The binder in this series covers a mostly helical patch of the Glc operon protein GlcG, where alanine, valine and leucine side chains sit among glutamines and charged residues.

Target sequence: MQSKAVLSQNEVAQILLAARSEAQQQGWAVSIAVVDDGGHPLALERLDGCAPIGAYIATEKARSAALGRRETKGYEDMVNGGRTAFISAPLITSLEGGVPIVVEGQVVGAVGVSGVKAEQDAQVAKAGIAVL

Starting design, a 93-residue minibinder: GLVTVIVVVNPQGKQRIVSQDDAINARFVEAYLRADRILGAVEGPEGVLELERDGRPVVRIRYRLLSEREGLDAQDEPATVFRLEAEVRFLDQ

A model of the two together, with the target as the first chain:
Amino acid sequence: MQSKAVLSQNEVAQILLAARSEAQQQGWAVSIAVVDDGGHPLALERLDGCAPIGAYIATEKARSAALGRRETKGYEDMVNGGRTAFISAPLITSLEGGVPIVVEGQVVGAVGVSGVKAEQDAQVAKAGIAVL
Amino acid sequence: GLVTVIVVVNPQGKQRIVSQDDAINARFVEAYLRADRILGAVEGPEGVLELERDGRPVVRIRYRLLSEREGLDAQDEPATVFRLEAEVRFLDQ
């Protein structure tokens, strides 16, 4: 039996603050979601200027990264590379911007971001994770 | 009061400074966006960083180093992550 770290509310708040700060420094209006390792919501922020759909997309990207234990960019690349049947996979949104949170080799949660270009969404997520 | 500040430094020496204190974060972000230069680097157990605009300091960060680790920056490049206990002083009006 192995042990795994669990994100605390304080760590979730720190991730959100760092991600929001990055988005604000870049002038990007995004939504930022944090989920646990099961893809369950821990927090969501929609910055002013982000369309409401961004909140839902960010949440789906976060869940997909947590459940798949990888960046959602990988799923986007798979679909764009011709495996379009993968679009029907359950619980997976094949859009870049979801990034897993890895602690001691284990996925303990994920961050999902939506509202700007795919690479920029991922950049915001990684900026949040970078401060752990 | 003292706050936590994170500094992420990439292999080229570019620094990203993040306030981890909700009370000052909005003001810090505004100053950071206006700054055109960061003076100083994390080079020991304590020191000073400054944000500058047009040759004038706008924020002074007096820090004590809490920890240093290897990590990744926002672009997935190797980076050093410094966690600082700091006094953040806003110098502009």
């Amino acid at each position: 039996m192995q042990s795994k770290a669990v994100l605390s509310q304080n760590e979730v708040a720190q991730i959100l603050l760092a991600a929001r700060s990055e988005a604000q420094q870049q002038g990007w209006a995004v939504s930022i979601a944090v989920v646990d390792d099961g893809g369950h919501p821990l927090a969501l922020e929609r910055l002013d200027g982000c369309a409401p759909i961004g909140a839902y997309i960010a949440t789906e990207k976060a869940r997909s990264a947590a459940l798949g234990r990888r960046e959602t960019k990988g799923y986007e690349d798979m679909v764009n590379g011709g495996r379009t049947a993968f679009i029907s996979a359950p619980l997976i949104t094949s859009l870049e911007g979801g990034v897993p949170i890895v602690v001691e080799g284990q996925v303990v949660g994920a961050v999902g971001v939506s509202g700007v270009k795919a690479e920029q969404d991922a950049q915001v997520a990684k900026a949040g994770i970078a401060v752990l | 009061g003292l706050v936590t500040v994170i500094v992420v430094v990439n292999p080229q020496g570019k620094q990203r400074i993040v306030s981890q204190d909700d009370a000052i974060n909005a003001r810090f972000v505004e100053a950071y966006l206006r700054a055109d230069r960061i003076l100083g680097a994390v080079e020991g157990p304590e020191g000073v960083l400054e944000l500058e605009r047009d040759g004038r300091p706008v924020v002074r960060i007096r820090y004590r180093l809490l920890s240093e680790r290897e990590g990744l920056d926002a672009q997935d490049e190797p980076a050093t992550v410094f966690r600082l206990e700091a006094e953040v002083r806003f110098l502009d009006q």

All structures and outcomes here are computed predictions, not measurements. Each step edits the binder and compares the result with the reference, meaning the best design so far.

## Step 1: Q20N/N25Y

Problem: Binder Gln20 rests against target Gln14, and binder Asn25 against target Leu17. Would you expect Q20N/N25Y to destabilise the complex?

Solution: Yes, it is likely destabilised severely, and no reliable binding pose emerges. Either the shorter amide or the bulky ring could be responsible.

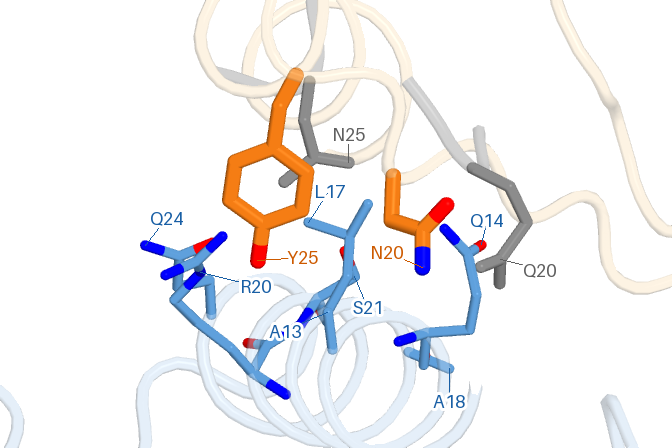
Q20N/N25Y on the reference pose, with old side chains gray, new ones orange, and target residues including Gln14 and Leu17 blue. Here and below, any dashes link polar atoms that lie close in one sampled model; a bond that most other predictions lack is treated as absent in the text.

## Step 2: N25L

Problem: Binder Asn25, beside target Leu17, now changes alone. True or false: N25L would outperform the reference in binding.

Solution: False, it is predicted to underperform, and its placement is uncertain. This helix position may prefer a small polar side chain, despite its hydrophobic neighbour.

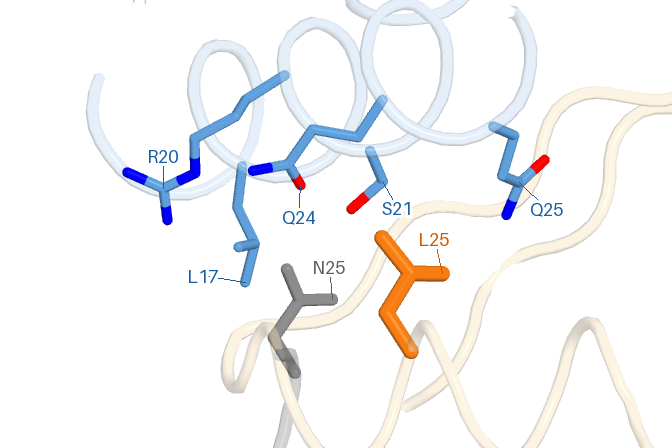
N25L on the reference pose, near target Leu17 and Ser21.

## Step 3: Q75H

Problem: Gln75, in a binder loop, only grazes target Gln123. Where does Q75H land relative to the reference?

Solution: Above it in the predictions, so Q75H is carried forward. His75 settles against target Gln123, perhaps because a flat ring offers a firmer packing surface than a flexible amide.

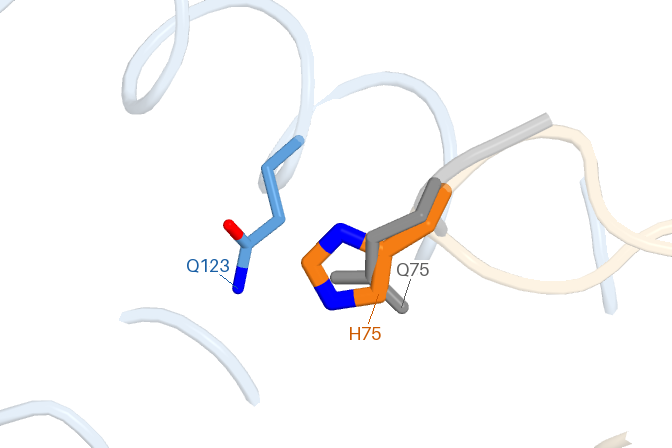
Q75H with target Gln123.

## Step 4: A74Y

Problem: Next along that loop, binder Ala74 contacts target Gln123 and Ala127. Does A74Y sacrifice binding strength?

Solution: Yes, predicted strength falls sharply, with no dependable pose. A broad, rigid ring may not fit against this target helix.

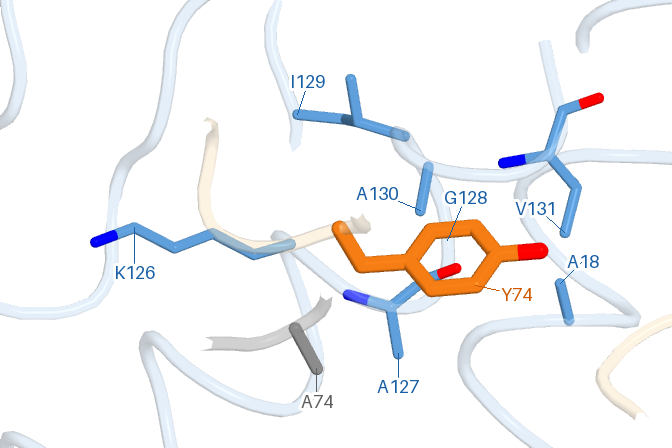
A74Y on the reference pose, near target Lys126, Ala127 and Ala130.

## Step 5: I17Q/R83G

Problem: Binder Ile17 brushes target Gln25, while binder Arg83 hydrogen-bonds to the backbone of target Val131. Would you expect I17Q/R83G to destabilise the complex?

Solution: Yes, the predicted loss is large and the pose unresolved. Glycine removes a side chain and can loosen a strand, but its effect cannot be separated from that of I17Q.

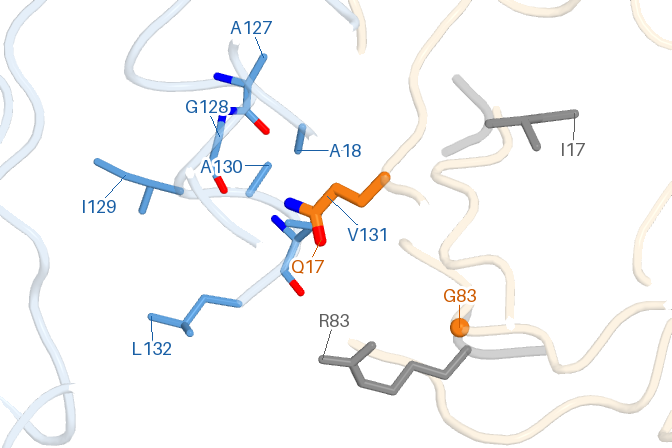
I17Q/R83G on the reference pose, near target Ala18 and Val131.

## Step 6: V8D/D73W

Problem: Binder Val8 has no lasting target contact, and binder Asp73 skims target Lys126 and Ala130. True or false: V8D/D73W would outperform the reference.

Solution: False, it is expected to bind far worse and cannot be placed reliably. The sparse original contacts do not explain this, though aspartate suits a strand less well than valine does.

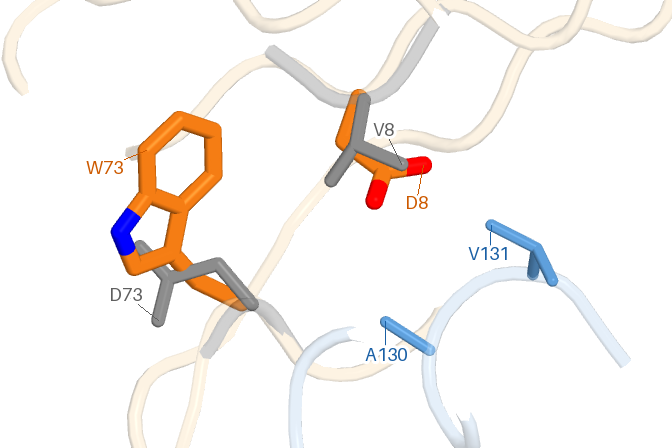
V8D/D73W on the reference pose, with target Ala130 and Val131.

## Step 7: V18L/D76E

Problem: Binder Val18 sits against target Ala18. Binder Asp76 forms a salt bridge with target Lys126, near the like-charged target Glu71. Where does V18L/D76E land?

Solution: Far below the reference, with no convincing predicted pose. Both edits keep the chemistry but lengthen the side chain, suggesting a close fit at one or both positions.

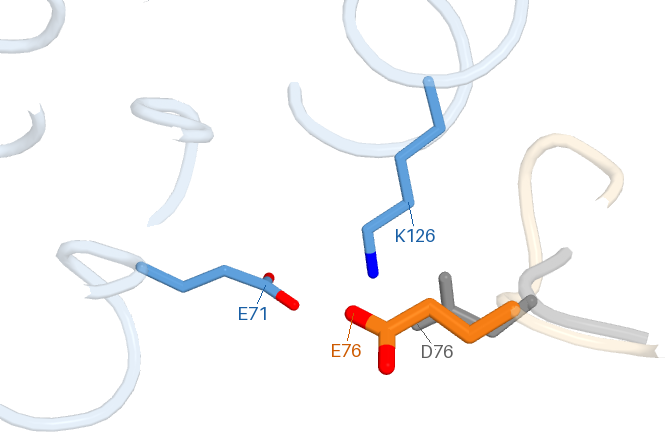
D76E on the reference pose, with target Glu71 and Lys126.

## Step 8: Q20Y

Problem: Binder Gln20 reaches from a loop to target Gln14. Does Q20Y sacrifice binding strength?

Solution: Yes, modelled binding weakens. Tyr20 only brushes target Leu17, while binder Asn25 and Val29 lose their packing against target Leu17 and Ser21, respectively. The ring may nudge the binder's helix out of position.

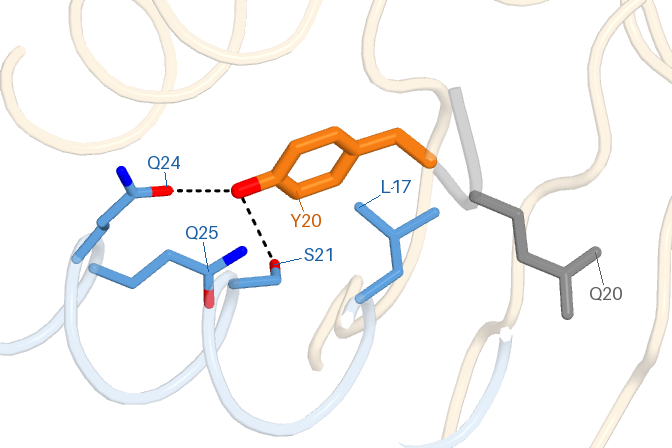
Q20Y with the earlier binder laid onto the new pose, near target Leu17 and Ser21.

## Step 9: V81I/R83Q

Problem: Binder Val81 lightly touches target Ala130, and binder Arg83 bonds to the backbone of target Val131. Would you expect V81I/R83Q to destabilise the complex?

Solution: Yes, likely by a wide margin, and the pose is doubtful. Isoleucine's extra bulk or glutamine's shorter reach could be the cause.

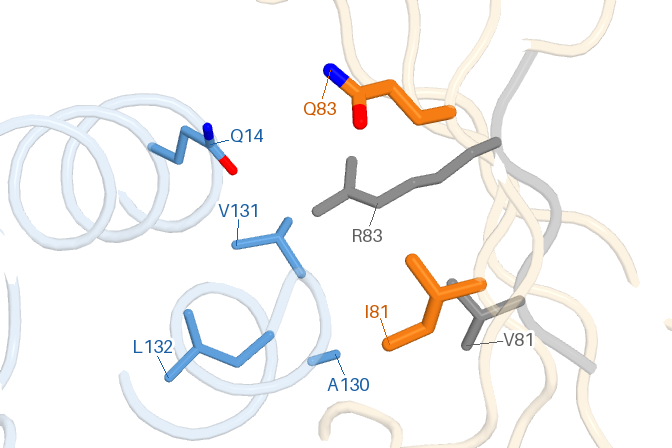
V81I/R83Q with target Ala130, Val131 and Leu132.

## Step 10: R16H/R69Y

Problem: Binder Arg16 forms a salt bridge with target Glu22, and binder Arg69 hydrogen-bonds to the backbone of target Ala130 and Leu132. True or false: R16H/R69Y would outperform the reference.

Solution: False, predicted binding is far weaker, with no settled pose. Neither ring matches arginine's reach and steady positive charge, so either edit might break an anchor.

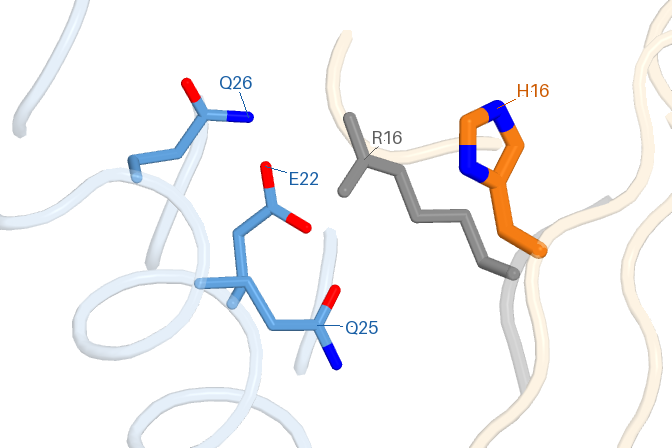
R16H on the reference pose, with target Glu22, Gln25 and Gln26.

## Step 11: R16V/A74R

Problem: Binder Arg16 pairs with target Glu22, while binder Ala74 meets target Gln123 and Ala127. Where does R16V/A74R land?

Solution: Far below the reference, without a trustworthy computed pose. Losing the salt bridge is a plausible cause, and this pair cannot tell us how A74R would fare alone.

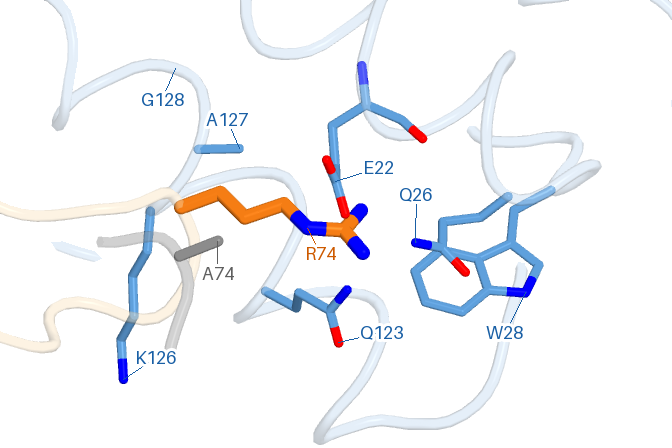
A74R on the reference pose, near target Glu22, Gln123 and Ala127.

## Step 12: A74K

Problem: Binder Ala74 offers target Gln123 and Ala127 just a methyl group. Does A74K sacrifice binding strength?

Solution: No, predicted strength improves, and A74K joins Q75H in the reference. Lys74 keeps both contacts and adds a salt bridge to target Glu22, while binder Arg16 gains a hydrogen bond to the backbone of target Ala127. Lysine's slender chain probably lets it pack while delivering a charge.

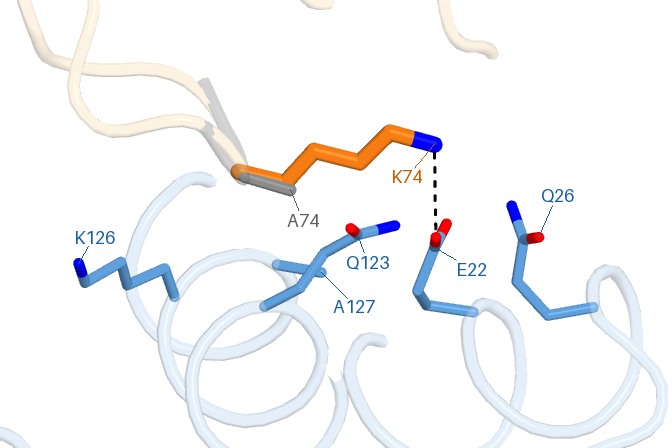
A74K with target Glu22, Gln123 and Ala127.

## Step 13: R16L

Problem: Binder Arg16 now pairs with target Glu22, bonds to the backbone of target Ala18 and Ala127, and leans on the latter. Would you expect R16L to destabilise the complex?

Solution: Yes, it is likely much less stable. Leu16 makes no sustained target contact. Binder Val18 and Gln20 lose packing, and binder Asn25 loses a hydrogen bond to target Ser21. New packing by binder Ile17 and Leu33 does not compensate, suggesting that arginine's polar bonds hold the wider interface in register.

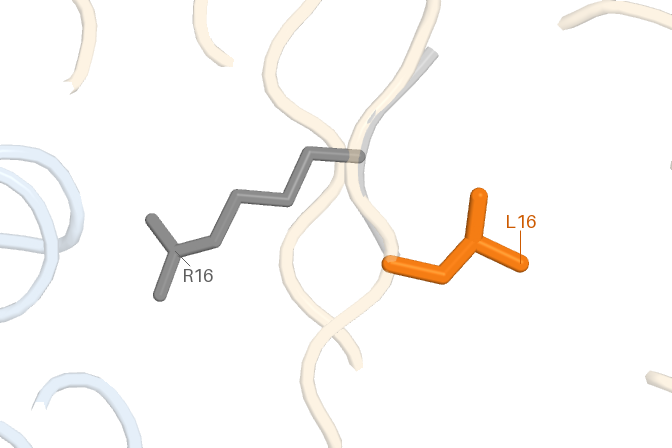
R16L with the earlier binder laid onto the new pose.

## Step 14: S19V/L33R

Problem: Binder Ser19 grazes target Leu17, and binder Leu33 rests on target Gln25. True or false: S19V/L33R would outperform the reference.

Solution: True, it is predicted to bind far better, and both edits are kept. From the binder's helix, Arg33 retains the packing and adds hydrogen bonds to the backbone of target Gln24 and Gln25. Val19 still only grazes target Leu17, and binder Arg83 loses its bond to target Val131. The new bonds may help, as may valine's preference for strands, but neither edit is tested alone.

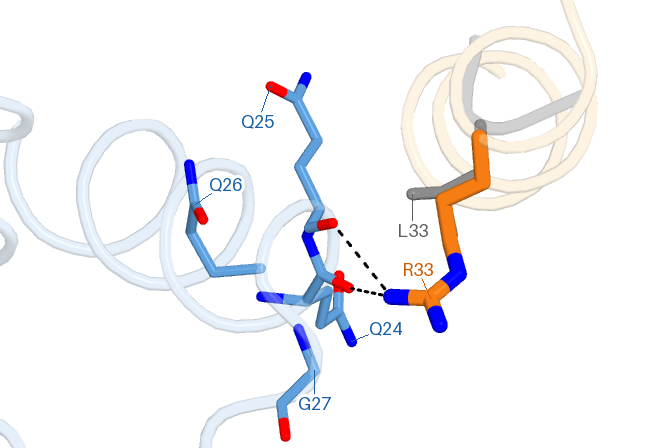
L33R with target Gln24, Gln25, Gln26 and Gly27.

## Step 15: K74W

Problem: Binder Lys74 lies against target Gln123 and Ala127 and pairs with target Glu22. Where does K74W land?

Solution: Far below the reference, with no clear predicted pose. Tryptophan cannot form the salt bridge and, like tyrosine, is probably too bulky here.

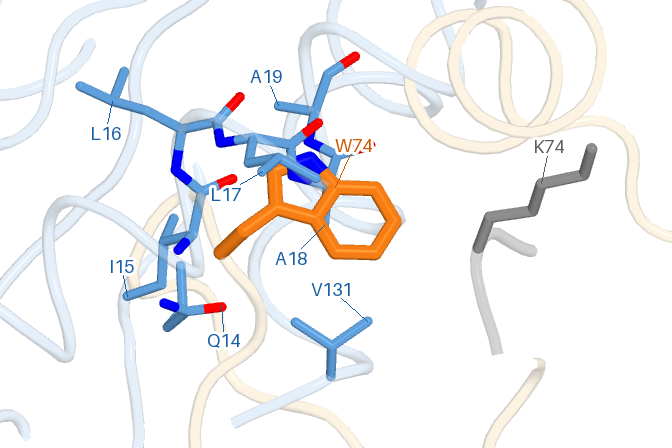
K74W on the reference pose, with target Gln14, Ala18 and Val131.

## Step 16: V29N

Problem: Binder Val29 nestles against target Ser21, Gln24 and Gln25. Does V29N sacrifice binding strength?

Solution: No, predicted strength is roughly preserved, and the reference keeps valine. Asn29 packs against and hydrogen-bonds to those same residues, and binder Ile17 and Gln20 gain hydrogen bonds too. Binder Arg33 picks up contact with target Gly27 but loses its backbone bonds, so gains and losses may cancel.

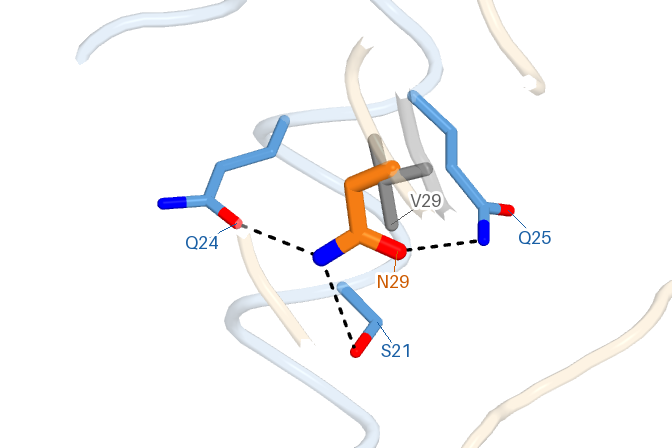
V29N with target Ser21, Gln24 and Gln25.

## What GlcG wants from a binder

The best design carries S19V/L33R/A74K/Q75H and is predicted to bind far better than the start.

Final sequence: GLVTVIVVVNPQGKQRIVVQDDAINARFVEAYRRADRILGAVEGPEGVLELERDGRPVVRIRYRLLSEREGLDKHDEPATVFRLEAEVRFLDQ

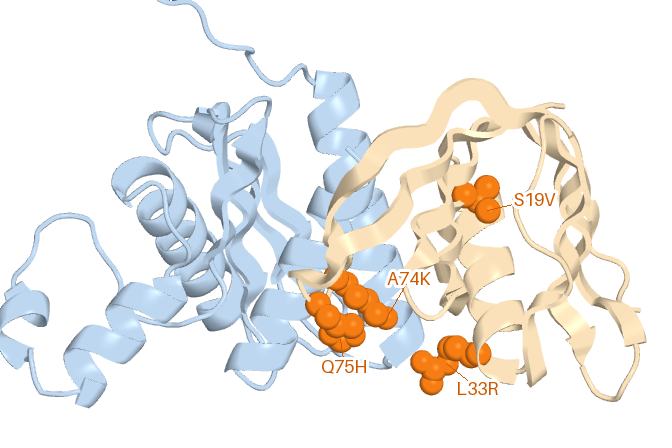
The final complex, with the target pale blue, the binder pale orange and side chains that differ from the start as orange spheres.

The predictions favor long, positively charged binder side chains. Arg16 and Lys74, both paired with target Glu22, have direct support from single edits. Binder Arg33 and Arg69 bond to the target's backbone, though their contributions are never isolated. Binder Asp22 and Asp76 complement target Arg20 and Lys126.

Around these charges, the favored binder has compact hydrophobic Ile6 and Val18 against target Val131, and Tyr32 against target Gln25. It prefers the amides Gln20 and Asn25 and a histidine at position 75, while position 29 accepts valine or asparagine.

The predictions argue against leucine at binder positions 16 and 25, tyrosine at 20, and large aromatic rings at 74. The paired edits that lengthen Val18 and Asp76 or replace Arg83 also call for caution.